# Mutating a nanobody against a Halomonas PqqD family protein

The target, a PqqD family protein from Halomonas: MMINSGSIVRRNPVIIAAGVDEEIVMMSSDCGQYFGLSSVAAHIWRLMEEPVRIDTLVELLCEHYDIDPASCEADTLDFAKKMLDAGLFEEINY

The starting nanobody: EVQLVESGGGLVQAGGSLRLSCVASGISISKLELAWYRQPPGNERDWVATIFLGLTIYADSVKGRFTVSRDNAKNTLYLQMNSLEPEDTATYYCWDDNNGIWGQGTLVTVSS

The predicted pose of the binder on its target:
């Protein structure tokens, strides 16, 4: 998956998710794959009730967490790529 | 040099629980893609679970029974195994996908 800071991602609508304490338990309605999100990953998921640009997500996370902006961008891109590969996110192309 | 050392394997009755540990040295695990695999006797090594940042993914055969987690302060990856079945008998390995490194394995035997 090739994405960048200008890419727009959204939750994949086939994913069934439920909160358990501070975590999110997730299952694909298609294939029954089982996933969990915790910590920053759960926070990112909750920020994505609507589609979001990666750079907007990075800005929100950098404001919330006290981390170096370059590291924040790299980590957010890596996470988004993994979520896309796992089928938890979808990229929106206009 | 990056090394992974598993521990916590042993003999347990069906329905029991066991917690495996994988201690890393030479690298921080906080940003690594790490996984547990298992190799049943006489069979190929099968993927069990993956953790990357806060994302965890599980093989269908262990869903709801196994939980992968990590403790960055102890540089340790964990696998909590509940409701164990004889079919879970295997040597369990941790895997560092970023560096292509396996641990030595820890044997889990589940008796019926």
């Amino acid at each position: 998956m090739m994405i960048n800071s200008g890419s727009i991602v959204r939750r994949n609508p086939v994913i069934i998710a439920a909160g358990v304490d501070e975590e999110i338990v997730m299952m694909s309605s298609d294939c029954g794959q089982y996933f969990g999100l915790s910590s920053v990953a759960a926070h990112i998921w909750r920020l994505m009730e609507e589609p979001v640009r990666i750079d907007t997500l990075v800005e929100l996370l950098c404001e919330h967490y006290d981390i170096d902006p370059a590291s924040c961008e790299a980590d957010t891109l890596d996470f988004a790529k993994k979520m896309l590969d796992a089928g938890l996110f979808e990229e929106i192309n206009y | 040099e990056v090394q992974l050392v598993e521990s916590g394997g042993g003999l347990v009755q069906a329905g029991g629980s066991l917690r495996l540990s994988c201690v890393a040295s030479g690298i921080s695990i906080s940003k690594l893609e790490l996984a547990w695999y298992r190799q049943p006797p006489g069979n190929e090594r099968d993927w069990v679970a993956t953790i990357f940042l806060g994302l965890t993914i599980y093989a269908d055969s262990v869903k709801g029974r196994f939980t992968v987690s990590r403790d960055n302060a102890k540089n340790t990856l964990y696998l909590q195994m509940n409701s164990l079945e004889p079919e879970d008998t295997a040597t369990y390995y941790c895997w560092d996908d970023n560096n292509g490194i396996w641990g030595q394995g820890t044997l889990v035997t589940v008796s019926s």

The site spans a target strand, Y34 to L37, the adjoining loop at S38, and a helix bearing D75, D78, F79, K82 and M83. The nanobody's CDR2 lies along the strand and reaches the helix, where CDR1 adds salt bridges. Numbering is sequential along each chain and follows no antibody scheme.

All structures and binding effects described here are computed, with none measured. Each trial mutates the template, the best nanobody so far, and is ranked against it.

## Trial 1: L53V and Y58S

In CDR2, L53 rests against target F79, while Y58 touches target Y34 and shares a backbone hydrogen bond with it. The variant ranks lower, leaving the starting design as the template. It has no reliable predicted placement, so new contacts cannot be read. Both side chains shrink, which may cost nonpolar contact.

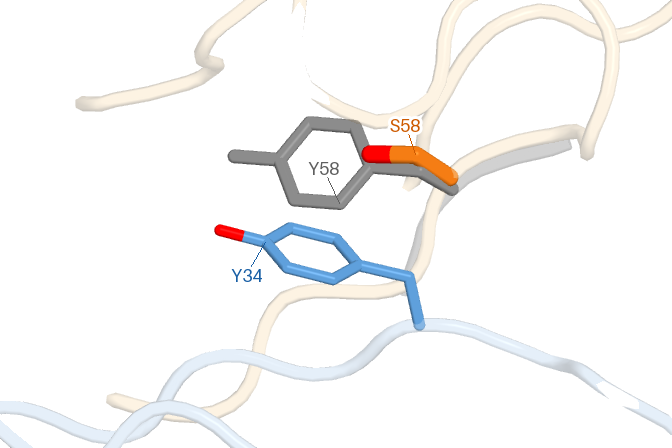
Y58S beside target Y34, with the old side chain gray, the new one orange and the target blue. In every panel, a dashed line is a polar contact in that particular model; the description keeps to bonds found in a majority of the models.

## Trial 2: L53M and L55M

Methionine replaces both L53, beside target F79, and L55, which nestles among target F35, L37 and M83. This pair ranks lower, and its position on the target is uncertain. Methionine is nonpolar but more flexible than leucine, and one of the two sites may prefer the branched shape.

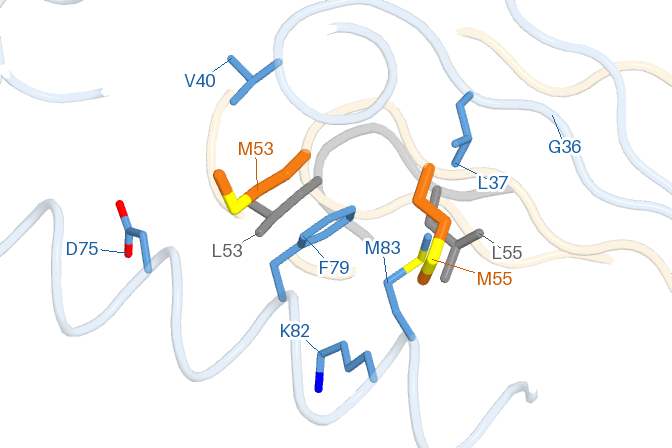
L53M and L55M near target L37, F79 and M83.

## Trial 3: L53P and G54N

L53 contacts target F79, and its neighbor G54 forms a backbone hydrogen bond with target S38. The mutations rank lower, with no dependable model of the complex. Proline restricts the backbone and removes an amide hydrogen, so it may distort CDR2, though asparagine could also contribute.

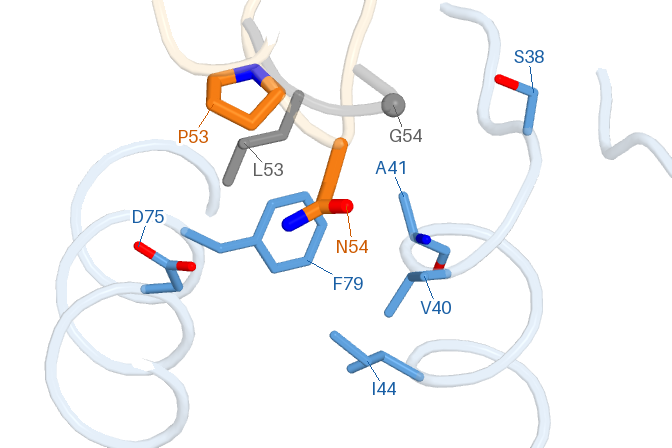
L53P and G54N, overlaid on the template's pose, near target S38 and F79.

## Trial 4: F52I

The ring of F52 in CDR2 lies against D78 and K82 on the target helix. Isoleucine ranks lower and leaves the docking unresolved. This single mutation suggests that nonpolar character is insufficient here: a flat ring probably covers the lysine's hydrocarbon stem better.

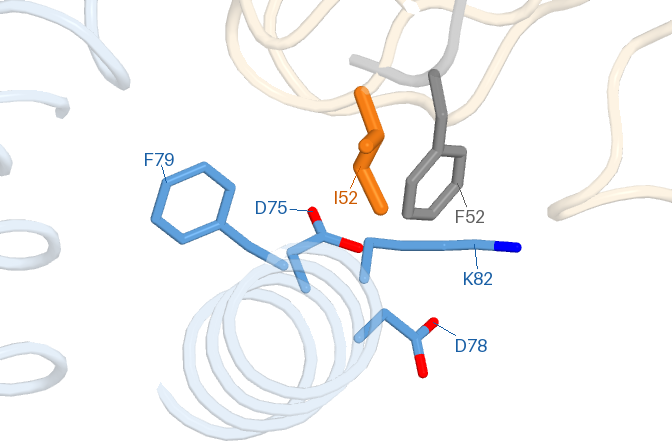
F52I beside target D78 and K82.

## Trial 5: G54K and T56A

G54 bonds through its backbone to target S38, and T56 makes two hydrogen bonds to the backbone of target G36. The result ranks lower, without a settled binding mode. Alanine lacks threonine's hydroxyl and lysine adds a long, charged chain, but their effects cannot be separated.

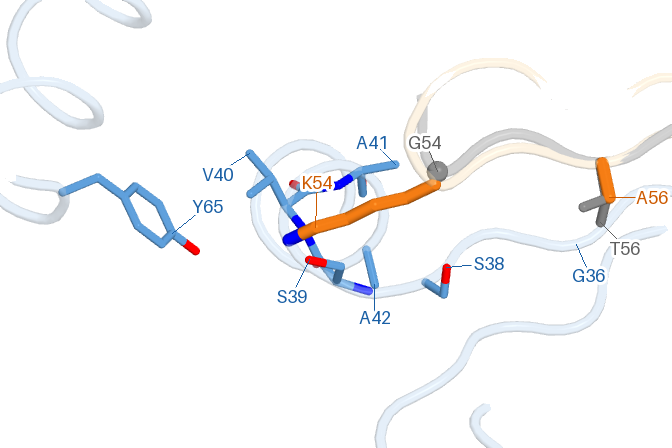
G54K and T56A, overlaid on the template's pose, near target G36 and S38.

## Trial 6: L55I and T56L

L55 sits among target F35, L37 and M83, next to the hydrogen bonds between T56 and target G36. The variant ranks lower and cannot be placed reliably. Isoleucine branches closer to the backbone than leucine and may fit that hollow poorly, while leucine at 56 offers no polar group.

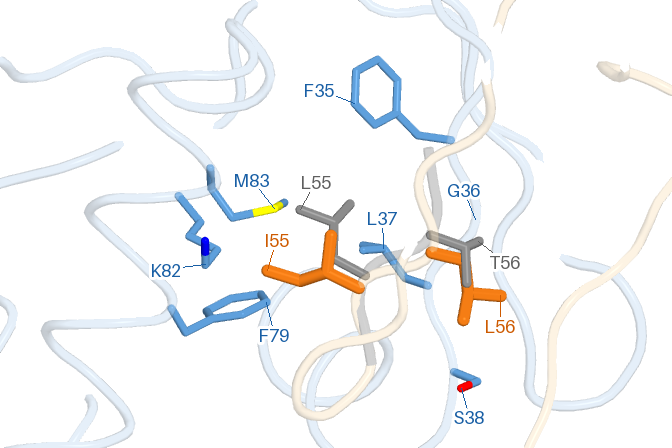
L55I and T56L near target F35, G36, L37 and M83.

## Trial 7: L55P and I57L

Both original residues touch target F35, and L55 also meets target L37 and M83. Together the mutations rank lower, and no convincing arrangement emerges. Proline is the more drastic change and could disturb the backbone where CDR2 pairs with the target strand.

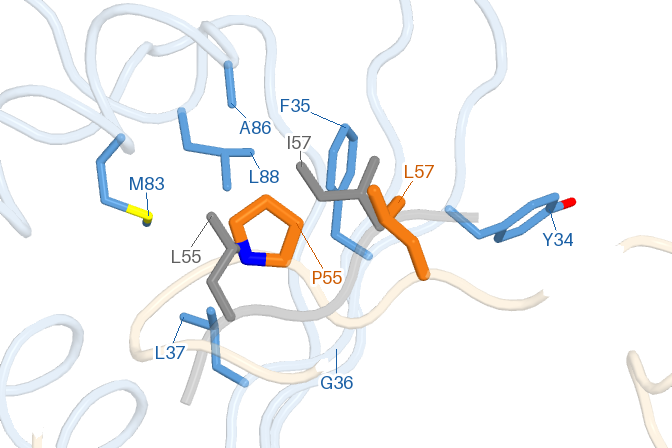
L55P and I57L near target F35, L37 and M83.

## Trial 8: L55Y and I57L

Tyrosine now replaces L55 among target F35, L37 and M83, and leucine again replaces I57 beside target F35. This combination ranks lower, with an uncertain orientation. Tyrosine may be too bulky or polar for the hollow, although I57L remains a possible cause.

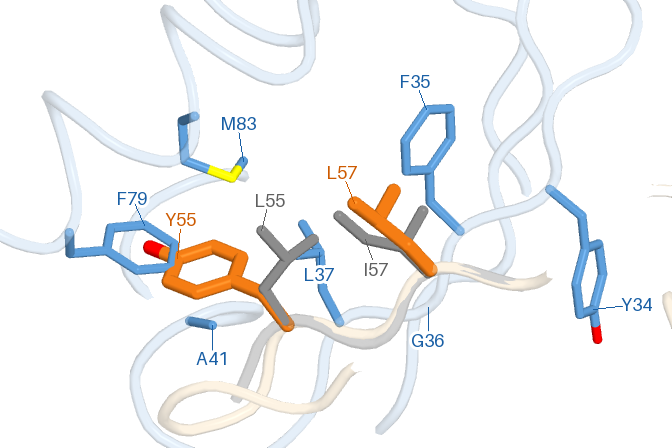
L55Y and I57L, overlaid on the template's pose, near target F35, L37 and M83.

## Trial 9: G54Q and T56I

G54 and T56 hydrogen-bond to target S38 and G36, respectively. Replacing them ranks lower and yields no trustworthy complex. Isoleucine keeps threonine's branching but loses its hydroxyl, and glutamine may fit poorly beside the target loop; either could matter.

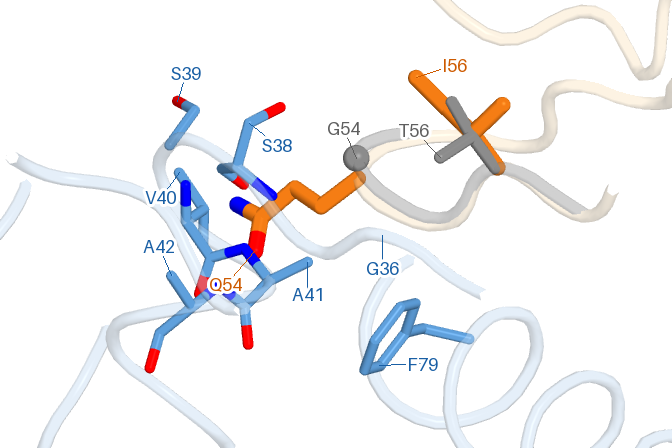
G54Q and T56I, overlaid on the template's pose, near target G36 and S38.

## Trial 10: G54D and L55I

G54 pairs with the backbone of target S38, and L55 contacts target F35, L37 and M83. The double mutant ranks lower, its placement in doubt. L55I also appears in trial 6, which casts suspicion on isoleucine without isolating it.

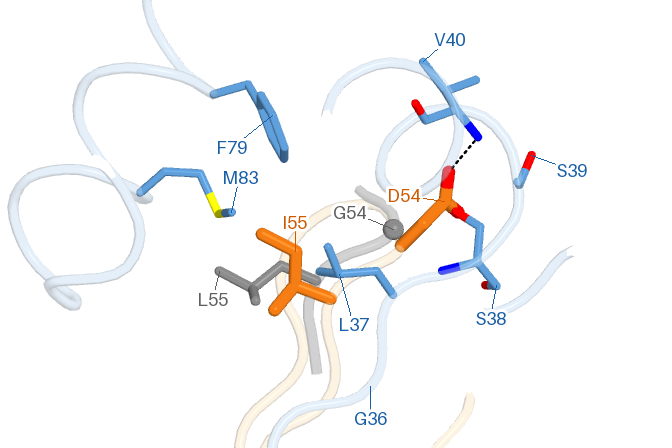
G54D and L55I near target L37, S38 and M83.

## Trial 11: L55P

Only L55 changes, at its contact with target F35, L37 and M83. Proline alone ranks lower, and the prediction finds no firm position for it. Lost nonpolar reach or a strained backbone is the likely cause, and this mutation could account for trial 7 by itself.

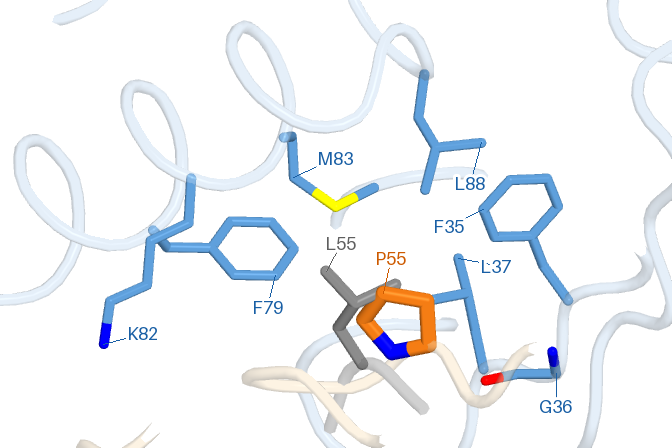
L55P near target F35, L37 and M83.

## Trial 12: K31D and L55R

K31 in CDR1 forms a salt bridge with target D75, while L55 lies among target F35, L37 and M83. The variant ranks lower, with no credible docking. Both changes look unfavorable: aspartate would face a like charge, and arginine would bring charge into nonpolar surroundings.

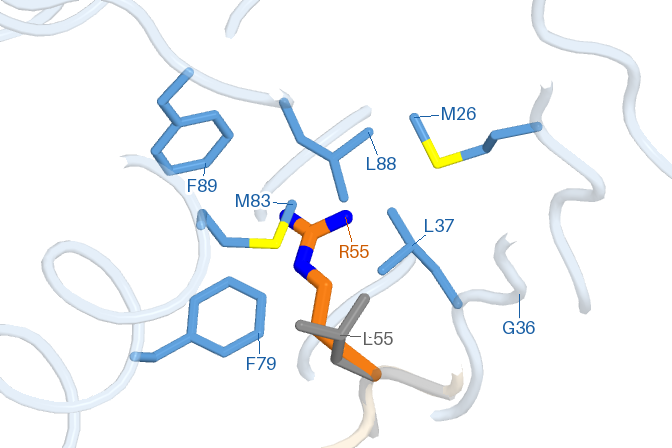
L55R, overlaid on the template's pose, near target L37, F79 and M83.

## Trial 13: G54N and L55T

These mutations affect G54, bonded to target S38, and L55, against target F35, L37 and M83. They rank lower and leave the interface undefined. Threonine is probably too short and polar to replace leucine, though the asparagine's role is unknown.

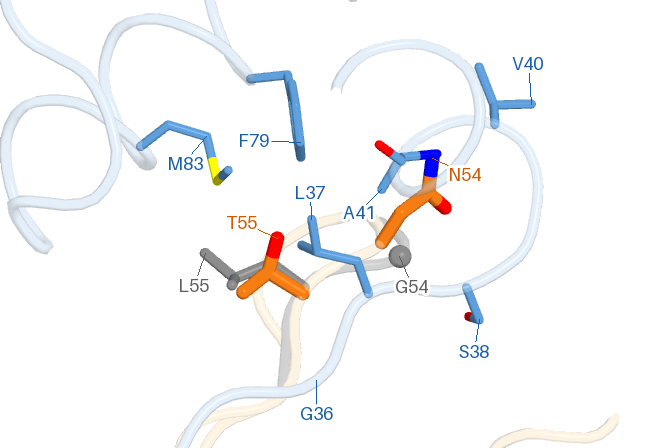
G54N and L55T, overlaid on the template's pose, near target L37, S38 and M83.

## Trial 14: K31I

K31 both touches target D75 and pairs with its charge. Isoleucine ranks lower, so the starting design is still the template. No reliable complex is predicted, but with only one mutation, loss of the salt bridge is a plausible explanation.

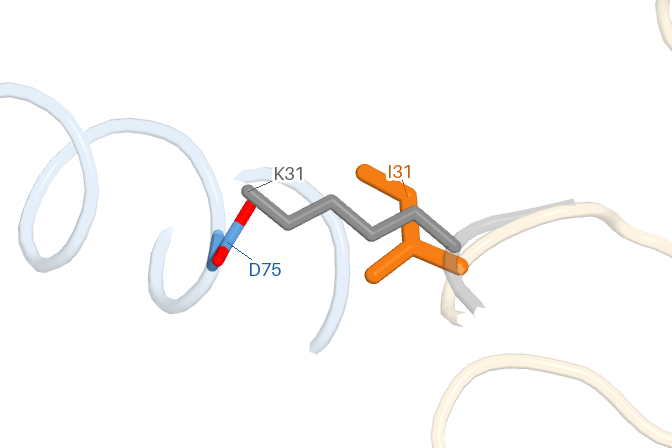
K31I, overlaid on the template's pose, beside target D75.

## Trial 15: S30R and G54D

S30 in CDR1 has no consistent contact with the target, and G54 makes its backbone bond to target S38. This variant ranks higher and becomes the template.

R30 forms a salt bridge with target D75. D54 keeps the backbone bond, touches target S38 and A41, and hydrogen-bonds to the backbone of target V40. L55 also gains contact with target K82. Target V40 begins a helix, where exposed amide groups often welcome an aspartate. Both mutations thus have plausible benefits, but neither is isolated, and trial 10 shows that D54 does not guarantee a gain.

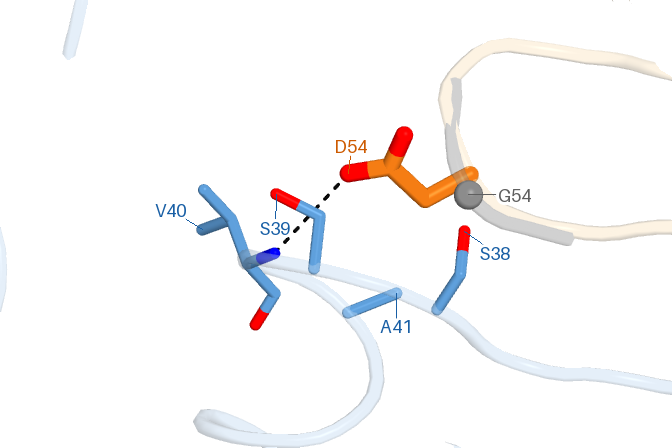
G54D beside target S38, V40 and A41.

## Trial 16: R30K and F52L

R30 pairs with target D75, and F52 lies against target D78 and K82. Although both substitutions look conservative, the variant ranks far lower, without a dependable placement. Losing the ring may hurt, as in trial 4, and lysine may not reproduce arginine's reach and hydrogen bonding.

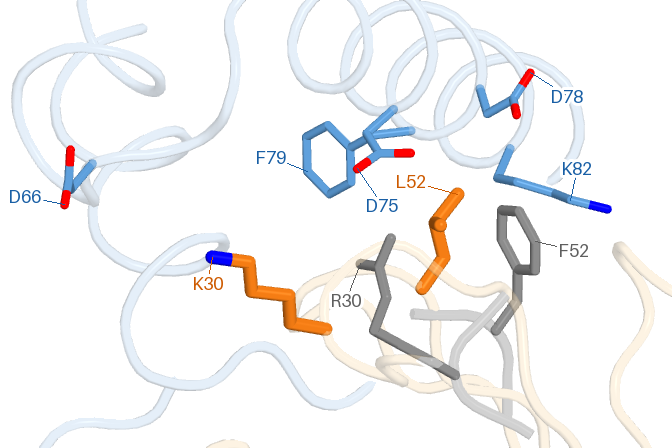
R30K and F52L near target D75, D78 and K82.

## Trial 17: L53V and D54N

L53 touches target F79, while D54 engages target S38, V40 and A41. The pair ranks far lower, and its binding mode is unresolved. Valine shortens the reach toward the helix, and asparagine removes a charge that may suit the target's backbone amides. Either could be responsible.

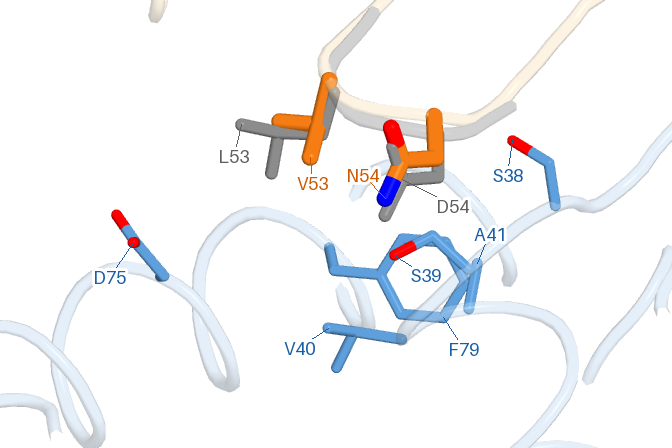
L53V and D54N, overlaid on the template's pose, near target S38, V40 and F79.

## Trial 18: L53M

L53 rests against target F79 in the template carrying R30 and D54. Methionine ranks higher and is carried forward.

M53 keeps that contact and adds one with target D75, probably because its longer, flexible chain extends along the helix. The same mutation was part of a lower-ranking variant in trial 2, so either L55M or the earlier template presumably made the difference there.

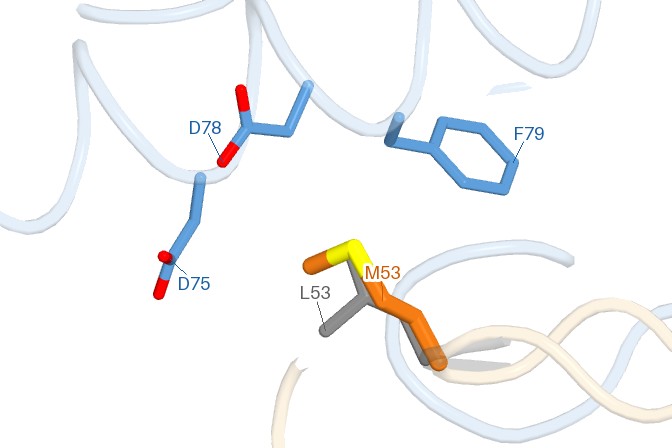
L53M beside target D75, D78 and F79.

## Trial 19: T56Y and I57W

T56 hydrogen-bonds to target G36, and I57 touches target F35. The aromatic pair ranks higher, and both mutations join the template.

Y56 retains the backbone-to-backbone bond with target G36, lies against target E23, G36 and L37, and hydrogen-bonds to E23. W57 spreads across target Q33, F35 and K82. Nearby, Y58 trades its backbone bond with target Y34 for one with target Q33, and F52 loses contact with target D78.

The rings probably help by covering more of the strand. Tyrosine also supplies a hydroxyl, which alanine, leucine and isoleucine at 56 lacked. Neither mutation can take sole credit.

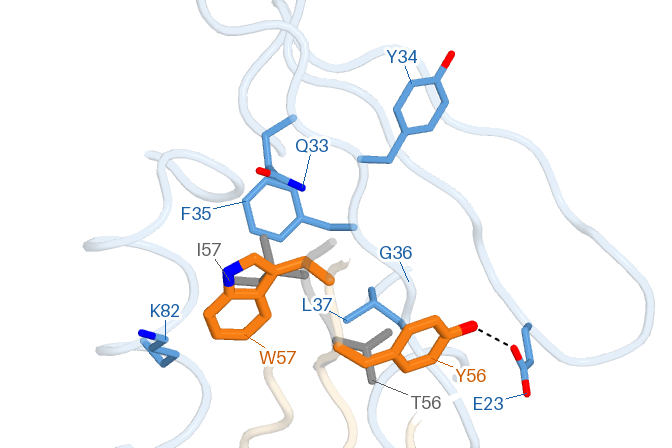
T56Y and I57W near target E23, Q33, F35, G36 and K82.

## The final design

The best design overall: EVQLVESGGGLVQAGGSLRLSCVASGISIRKLELAWYRQPPGNERDWVATIFMDLYWYADSVKGRFTVSRDNAKNTLYLQMNSLEPEDTATYYCWDDNNGIWGQGTLVTVSS

It carries S30R, L53M, G54D, T56Y and I57W, ranks far higher than the start, and has a confidently predicted interface. In this model, K31 bridges to both target D75 and D78, while the bond from D54 to target V40 is no longer seen.

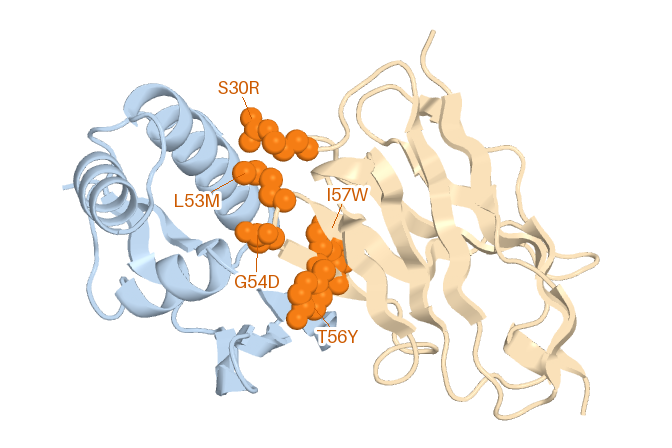
The final complex, with the target pale blue, the nanobody pale orange and the mutated side chains as orange spheres.

## What this target wants

The predictions favor complementary charges along the target helix: binder R30 and K31 facing its aspartates, and binder E33, which no trial alters, facing target K82. They also favor an aromatic ring at binder position 52 and a long, flexible methionine at 53 against target F79.

Along the target strand and loop, the favored CDR2 keeps its backbone bonds to target G36 and S38. It has a short acidic residue at 54, leucine at 55 against target F35, L37 and M83, and broad rings at 56 and 57, with a hydroxyl reaching target E23. The evidence for binder positions 30, 54, 56 and 57 comes only from paired mutations.

The predictions argue most directly against removing the charge at binder position 31, replacing the ring at 52 with a branched chain, or putting proline at 55. Every variant that replaces L55 ranks lower, so keeping that leucine is the choice they favor.